A surface that mixes methionines and other nonpolar side chains with charged groups and exposed backbone poses a double problem: a binder must cover the greasy parts without stranding the polar ones. Here that surface belongs to the nitrogen regulatory IIA component of a Bacillaceae phosphotransferase system (PTS), and the binder is a nanobody. All structures and binding outcomes below are computed predictions, not laboratory measurements.

Target sequence: MQDDSFYQIYSNAALSTKNEVYVFLSNVARLEDPLQKEAVVKQLIQREGQGSMLIAEHVVLPHIESNKVGKSQIILIRLLHSIESWDAETKDIRLIIGVLLKENEDVQIKQKIASFMRALADEEYVDRLLTIEEEADFYKQIKR

Starting nanobody: EVQLVESGGGLVQAGGSLRLSCVASGITLIFIWMAWYRQPPGNERDWVATILETRTLYADSVKGRFTVSRDNAKNTLYLQMNSLEPEDTATYYCWDIWNNIWGQGTLVTVSS

Co-folded model of the target and the binder:
Amino acid sequence: MQDDSFYQIYSNAALSTKNEVYVFLSNVARLEDPLQKEAVVKQLIQREGQGSMLIAEHVVLPHIESNKVGKSQIILIRLLHSIESWDAETKDIRLIIGVLLKENEDVQIKQKIASFMRALADEEYVDRLLTIEEEADFYKQIKR
Amino acid sequence: EVQLVESGGGLVQAGGSLRLSCVASGITLIFIWMAWYRQPPGNERDWVATILETRTLYADSVKGRFTVSRDNAKNTLYLQMNSLEPEDTATYYCWDIWNNIWGQGTLVTVSS
Repeated sequence: MQDDSFYQIYSNAALSTKNEVYVFLSNVARLEDPLQKEAVVKQLIQREGQGSMLIAEHVVLPHIESNKVGKSQIILIRLLHSIESWDAETKDIRLIIGVLLKENEDVQIKQKIASFMRALADEEYVDRLLTIEEEADFYKQIKR
Repeated sequence: EVQLVESGGGLVQAGGSLRLSCVASGITLIFIWMAWYRQPPGNERDWVATILETRTLYADSVKGRFTVSRDNAKNTLYLQMNSLEPEDTATYYCWDIWNNIWGQGTLVTVSS
């Protein structure tokens, strides 16, 4: 069904702040209009302002549903050095899982995302995502 | 569409317990990522707990006193609150994080 472009995988990323992460996500995302990256950053900021995106120790999942998203995608970023302070209550972030959903997305795609989310409840799986060094092996863990 | 309704709030003395319920209705495709938040009077909302499927995370201020549980057959999320303190006085909200749907809240008042 979906090819490798459904997942984008970045290991050893040198991002130091939450804002740098959001800018990075907007830069690599497949948008309806590539010139609207700033609007996507604002949407991510607004969405997080409603509540914590922390899903596990060291792991945050920034996400939006937006008509500016051209293709729904999961963007995994494993940081070279942790972000020691993501915000006042969220520390030592090592893995960012960005989920960008286009509006009115097909239910099959939403179910694929939901299946991935259920896997993240497994602590051993999350630990593997945090510790695997090789990109090919990391990608293999993400593909069901 | 998904709707969330909280219940179980009320007046309780310090040291007491309450159990809050959050009942989800409607069709949900990814009802797996939920949270409890609270808003003390005159203050911003504070995170209480997050549930990702079966994994639960708690704010430090409630660890050991609050427990989240879930009854999937009833589409209900629970917050068991023990050893309540006056500082726990707040309106408590459940939040379907993925769908970005909030309940209307249930008031908990803890008197000394």

Numbering runs sequentially along each chain and follows no antibody scheme. Replacements are always in the binder, and each round is built on, and compared with, the best design so far.

Round 1 tries R55V/L57M in the CDR2 loop, where R55 rests against target A56 and E123, and L57 against target L54 and I55. The variant shows a predicted loss in affinity. It has no reliable bound arrangement; removing a positive charge beside the target's glutamate may contribute, but the two replacements cannot be separated.

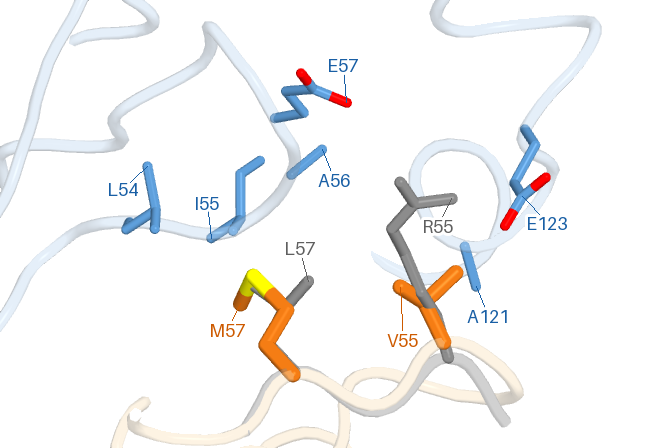
R55V/L57M overlaid on the earlier pose near target L54, I55, A56 and E123, with old side chains gray, new ones orange and target residues blue. Throughout, dashed lines are the polar contacts of just the one model drawn; only those that persist from model to model count as bonds in the text.

Round 2 makes I32M/R55S/W98I. Besides R55, this changes I32 in CDR1, which has no stable contact, and W98 in CDR3, which meets target H63, V99 and I113. Predicted affinity declines steeply. The new contacts are uncertain, though shrinking two large interface residues plausibly leaves gaps.

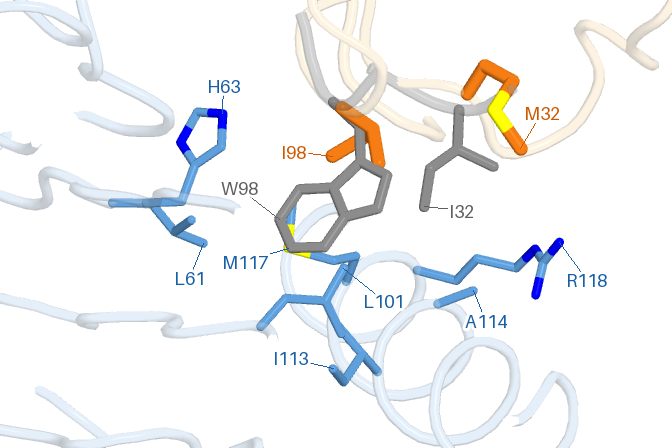
W98I and I32M overlaid on the earlier pose near target H63, I113 and M117.

Round 3 tests R55Y alone, changing the neighbor of target A56 and E123. The computed effect on binding is strongly detrimental. No dependable pose emerges, suggesting that a neutral ring cannot stand in for arginine's charge and flexible reach.

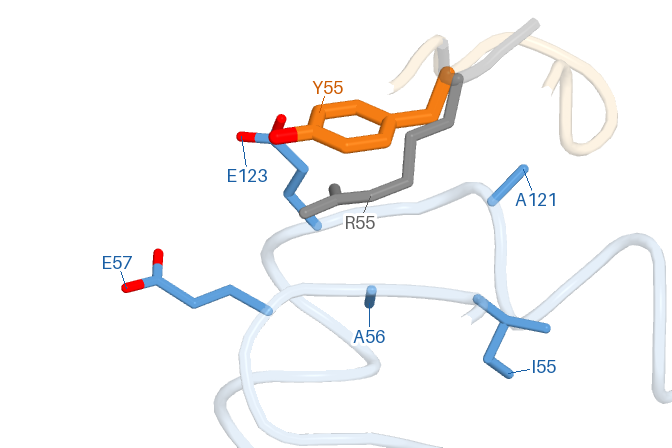
R55Y superimposed on the earlier pose beside target A56, A121 and E123.

Round 4, R55L/W95R, changes that arginine together with W95 in CDR3, which covers target Q50, G51 and M53. The pair makes the modelled binder much less sticky. Its placement is unresolved; it may suffer both from losing one charge and from putting another where a flat ring lay.

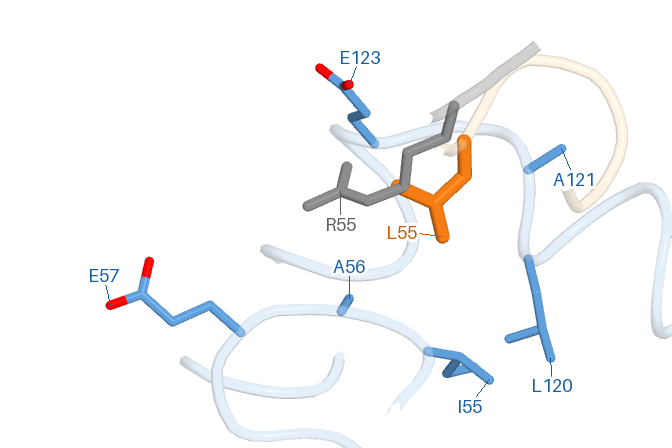
R55L with target I55, A56, L120 and E123.

Round 5 introduces N100Y in CDR3, where the asparagine leans on target R47 and hydrogen-bonds to target Q50. The variant shows a large predicted loss in affinity. Without a trustworthy pose, one can only infer that this polar spot accommodates a bulky ring poorly.

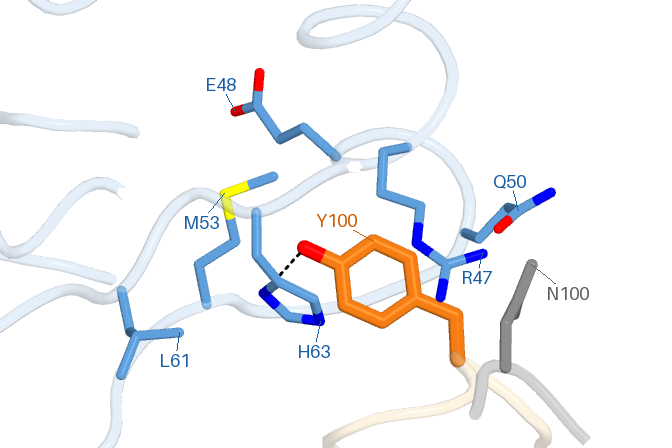
N100Y with target R47, Q50, M53 and H63.

Round 6 makes W33L in CDR1, replacing a ring that spans target M53, I55, L61, H63 and M117. Predicted affinity stays about level, and W33 is retained. Leucine reaches only target I55 and M117, while other binder residues gain or lose contacts. A smaller nonpolar group apparently suffices here.

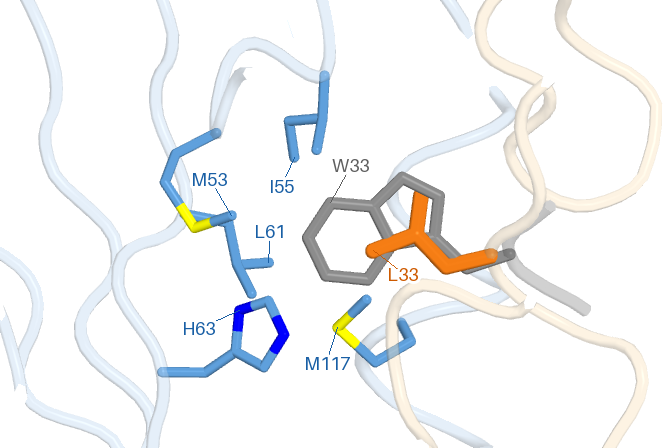
W33L among target M53, I55, L61, H63 and M117.

Round 7 tries E53R/R55Y, changing the arginine along with binder E53, which touches target R118 and A121. The predicted effect is severely unfavorable. No clear pose forms. The new arginine might repel target R118, but R55Y alone already produces a drop of this kind.

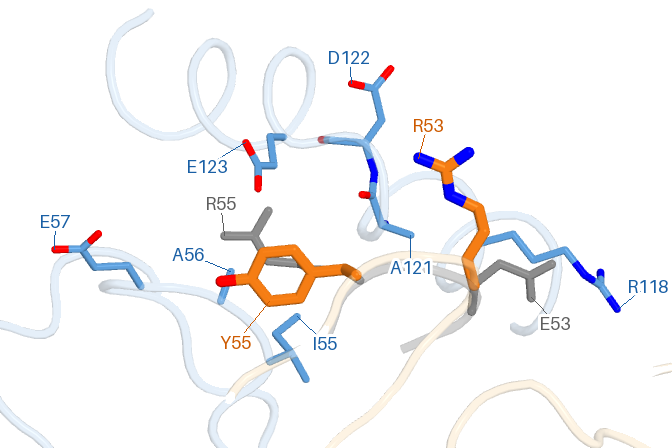
E53R/R55Y overlaid on the earlier pose near target R118, A121 and E123.

Round 8 makes I32T/L52G/T54V. Binder L52 sits against target L120 and A121, T54 grazes that alanine, and I32 has no steady partner. The modelled binder becomes far less sticky. Its position is uncertain; glycine may remove useful packing and loosen CDR2, though its effect is not isolated.

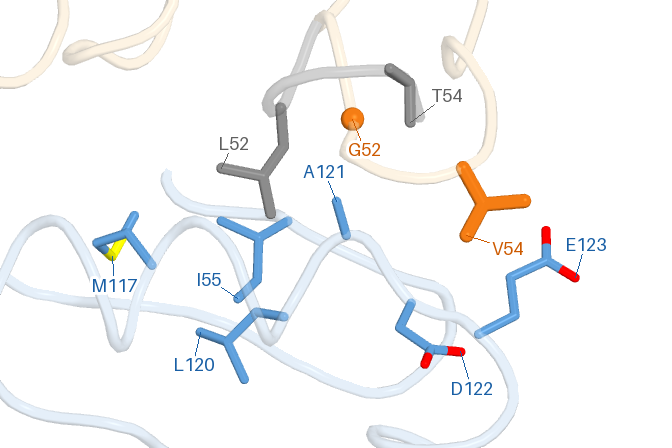
L52G and T54V superimposed on the earlier pose near target L120 and A121.

Round 9 tries L57Y/I97V. L57 contacts target L54 and I55, while I97 in CDR3 makes backbone hydrogen bonds to target R47 and H63. The variant shows a predicted gain in affinity and becomes the best design so far. Y57 only brushes target I55, A56 and E57, and V97 keeps both bonds. Binder W98 adds a backbone hydrogen bond to target H63 and packing against target M117, so CDR3 may be seating better.

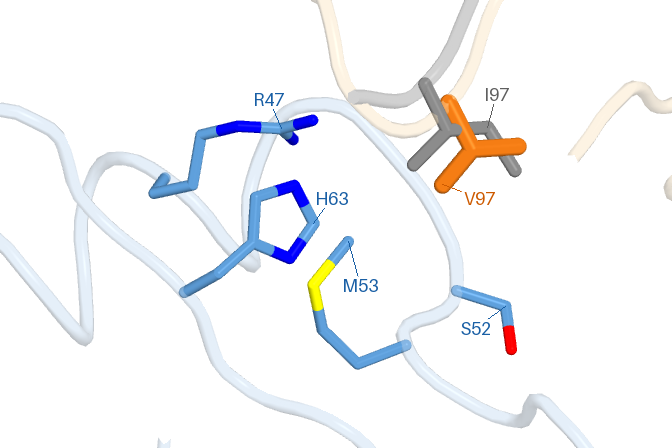
I97V with target R47, S52, M53 and H63.

Round 10 makes R55Y/Y57H/N100Y. At this stage R55 meets target A121 and E123, Y57 skims target I55 through E57, and N100 lies against target R47 and Q50. Predicted affinity falls far below the best design so far. The pose is unresolved, as it was when either tyrosine replacement was made alone.

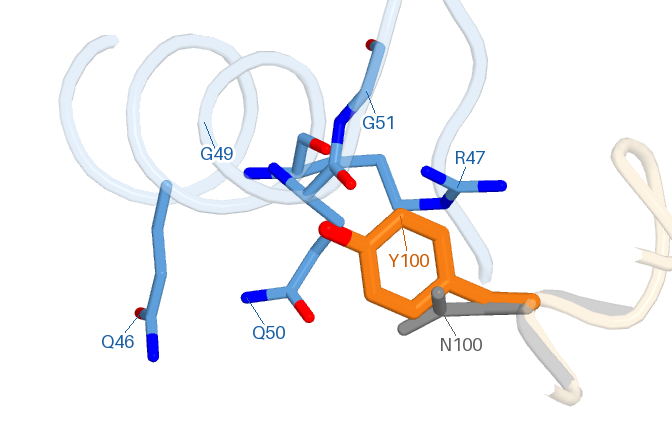
N100Y overlaid on the earlier pose near target R47, Q50 and G51.

Round 11, W33Y/N100A, alters the ring over the patch around target I55 and M117, and the asparagine beside target R47 and Q50. The computed effect is strongly detrimental. No reliable contacts can be read; a buried hydroxyl or the loss of a polar group could be responsible.

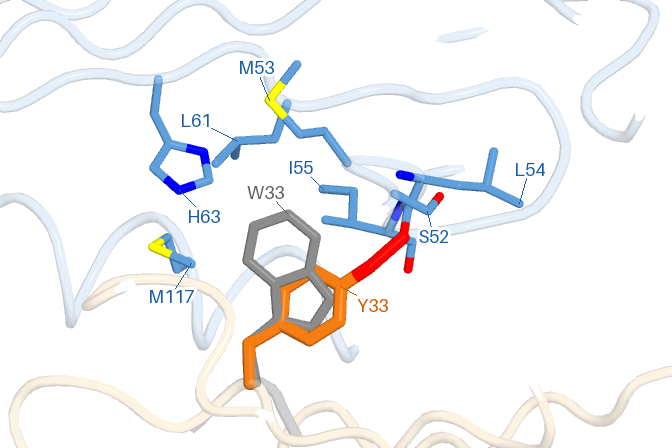
W33Y among target M53, I55, L61, H63 and M117.

Round 12 applies Y57L, restoring the starting residue where tyrosine lightly touches target I55, A56 and E57. This renders the modelled binder stickier and is carried forward. Leucine nestles against target L54 and A56, probably a better match for this nonpolar loop. The design now differs from the start only by I97V, which isolates that replacement as a predicted benefit.

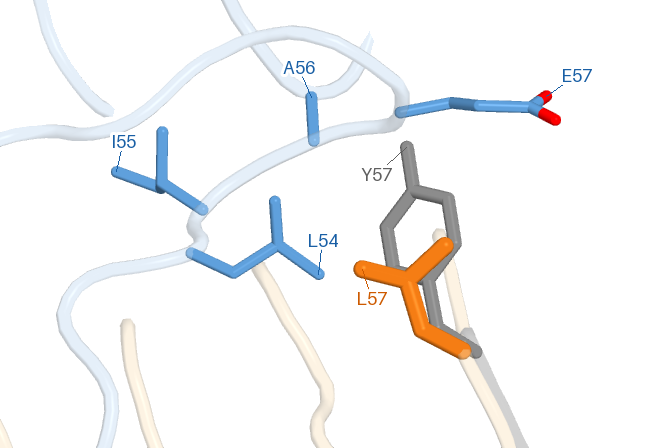
Y57L beside target L54, I55, A56 and E57.

Round 13 makes I32V/T54R/N100D. In the current model, I32 contacts target A114, M117 and R118, T54 has no stable partner, and N100 meets target R47 and Q50. The variant shows a predicted gain in affinity, and all three replacements are kept.

V32 makes no steady contact, but binder F31 now rests on target A114 and M117, and binder I30 gains a backbone hydrogen bond to target R118. Binder E53 loses a salt bridge with that arginine. R54 grazes target A121 and D122, while D100 keeps the asparagine's partners. Resettling of CDR1 may help, as may the opposite charges placed near target D122 and R47, but no single replacement can take the credit.

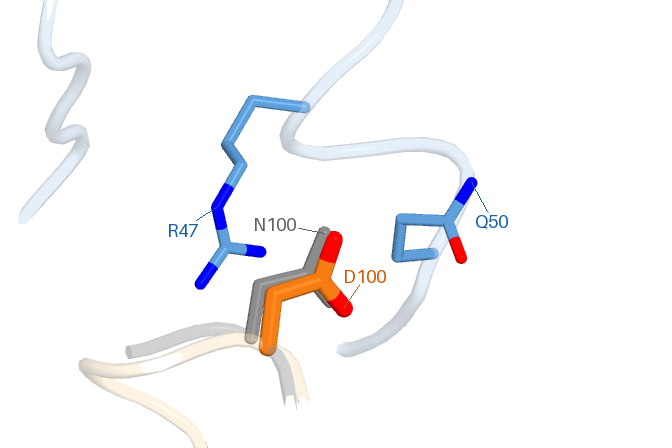
N100D beside target R47 and Q50.

Round 14 tests D100Y at that contact with target R47 and Q50. Predicted affinity declines sharply. Yet tyrosine keeps both partners, reaches target M53 and H63, and hydrogen-bonds to the histidine. Meanwhile, hydrogen bonds from binder R55 to target D122 and from binder V97 to target R47 disappear. The ring may win local contacts by disturbing the wider fit, which would also account for N100Y, where no charge is lost.

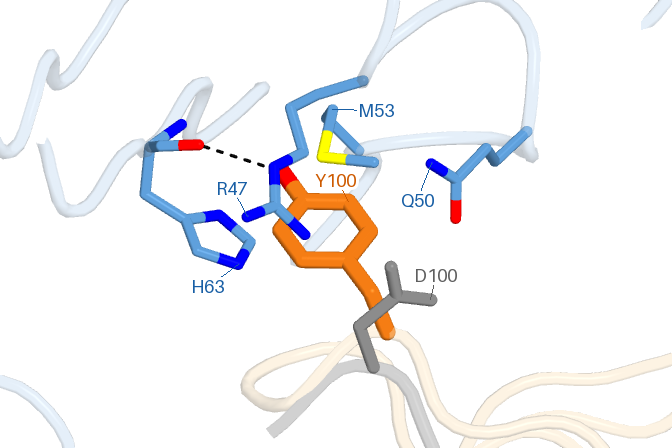
D100Y with target R47, Q50, M53 and H63.

Round 15 tries F31I/R55I/W95T. F31 lies on target A114 and M117, and W95 on target Q50 and G51. R55 touches target A56 and E123 and hydrogen-bonds to the backbone of target L120 and D122. The predicted effect is heavily unfavorable. No convincing pose remains, perhaps because two aromatic surfaces vanish along with arginine's hydrogen-bond donors.

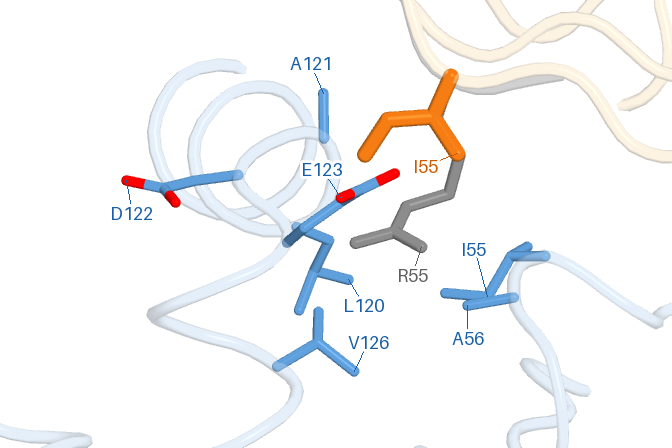
R55I overlaid on the earlier pose near target L120, D122 and E123.

Round 16 makes L52F/D100T, where L52 meets target I55, L120 and A121, and D100 meets target R47 and Q50. The modelled binder becomes less sticky. Both positions keep their partners and F52 adds target M117, but binder R55 loses its bond to the backbone of target D122. Either crowding in CDR2 or the missing negative charge could explain the decline.

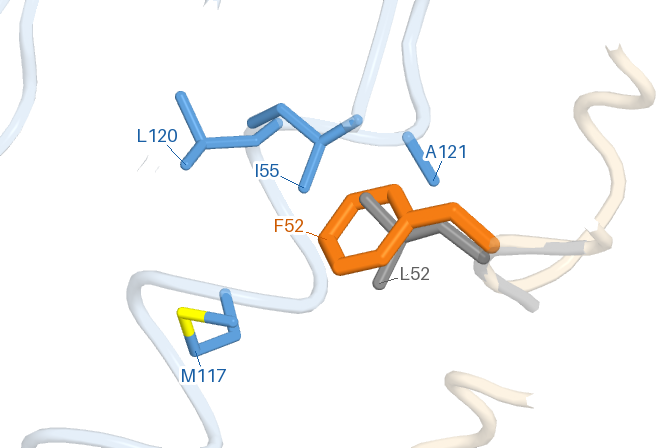
L52F among target I55, M117, L120 and A121.

Round 17 tries I30E/R54K/R55N. I30 touches target A114 and bonds through backbone to target R118, R54 skims target A121 and D122, and R55 holds the target backbone near E123. The variant shows a large predicted loss in affinity. Its pose is uncertain; asparagine may be too short to replace arginine, and glutamate may suit a nonpolar contact poorly.

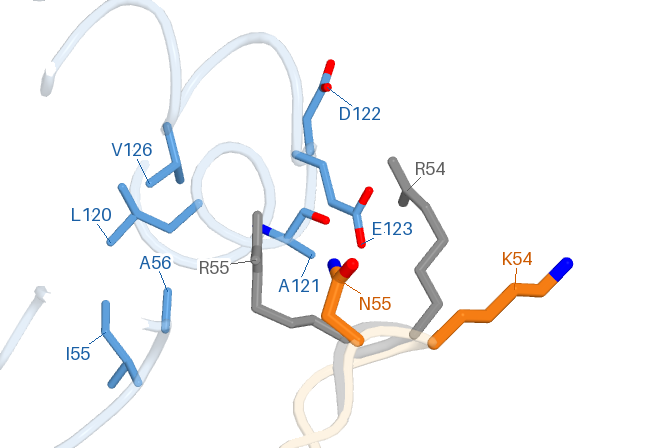
R55N and R54K superimposed on the earlier pose near target A121, D122 and E123.

Round 18 makes F31W/R55Y, changing the ring on target A114 and M117 and the arginine bonded to target L120 and D122. Predicted affinity drops far below the best design so far. W31 retains only target A114. Y55 lies against target I55, L120 and A121 and keeps the bond to L120, but loses D122 and E123. This supports the inference that added packing cannot replace arginine's polar interactions.

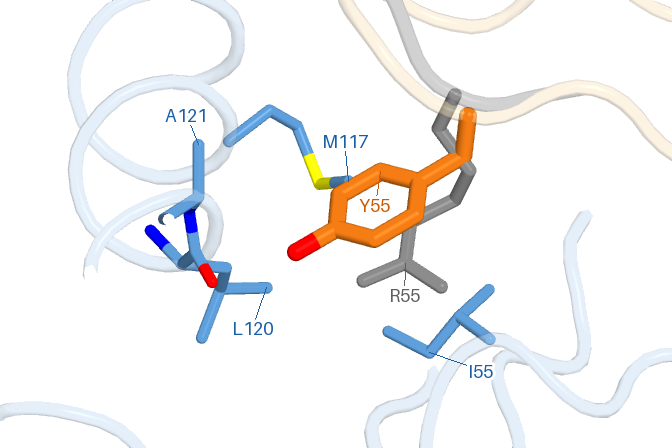
R55Y near target I55, M117, L120 and A121, with the old binder overlaid on the new pose.

The best design overall comes from round 13 and carries I32V/T54R/I97V/N100D. It is predicted to bind far better than the start, with a confidently modelled interface.

Final nanobody: EVQLVESGGGLVQAGGSLRLSCVASGITLIFVWMAWYRQPPGNERDWVATILERRTLYADSVKGRFTVSRDNAKNTLYLQMNSLEPEDTATYYCWDVWNDIWGQGTLVTVSS

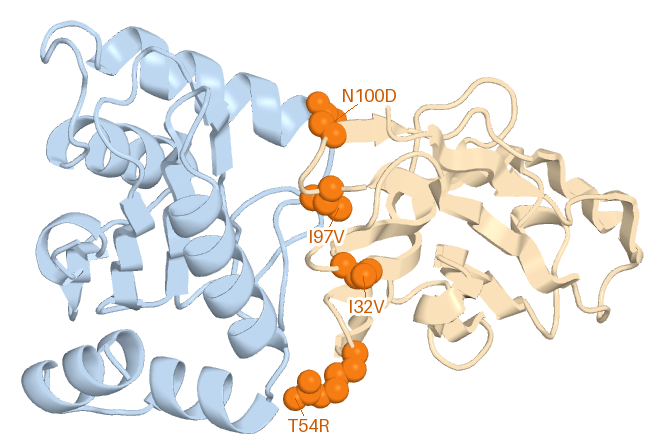
The whole final complex, with the target pale blue, the binder pale orange and side chains that differ from the start as orange spheres.

The predictions favor nonpolar packing supported by well-placed polar groups. Binder F31, W33, L52 and L57 cover the target's loop around I55 and helix around M117, while binder W95 lies over target Q50 and G51, and W98 over target H63, V99 and I113. Position 33 tolerates leucine, position 57 prefers leucine to tyrosine, and position 97 prefers valine to isoleucine. The case for keeping F31, L52, W95 and W98 is less direct, since each changes only alongside other residues.

Among the binder's polar positions, the predictions favor arginine at 55, beside target E123 and the neighboring backbone, and a compact aspartate or asparagine at 100, facing target R47 and Q50. V32, R54 and D100 are supported as a set. The changes to avoid are replacing R55, which accompanies a predicted loss every time, and putting tyrosine at 100, however attractive its extra contacts look.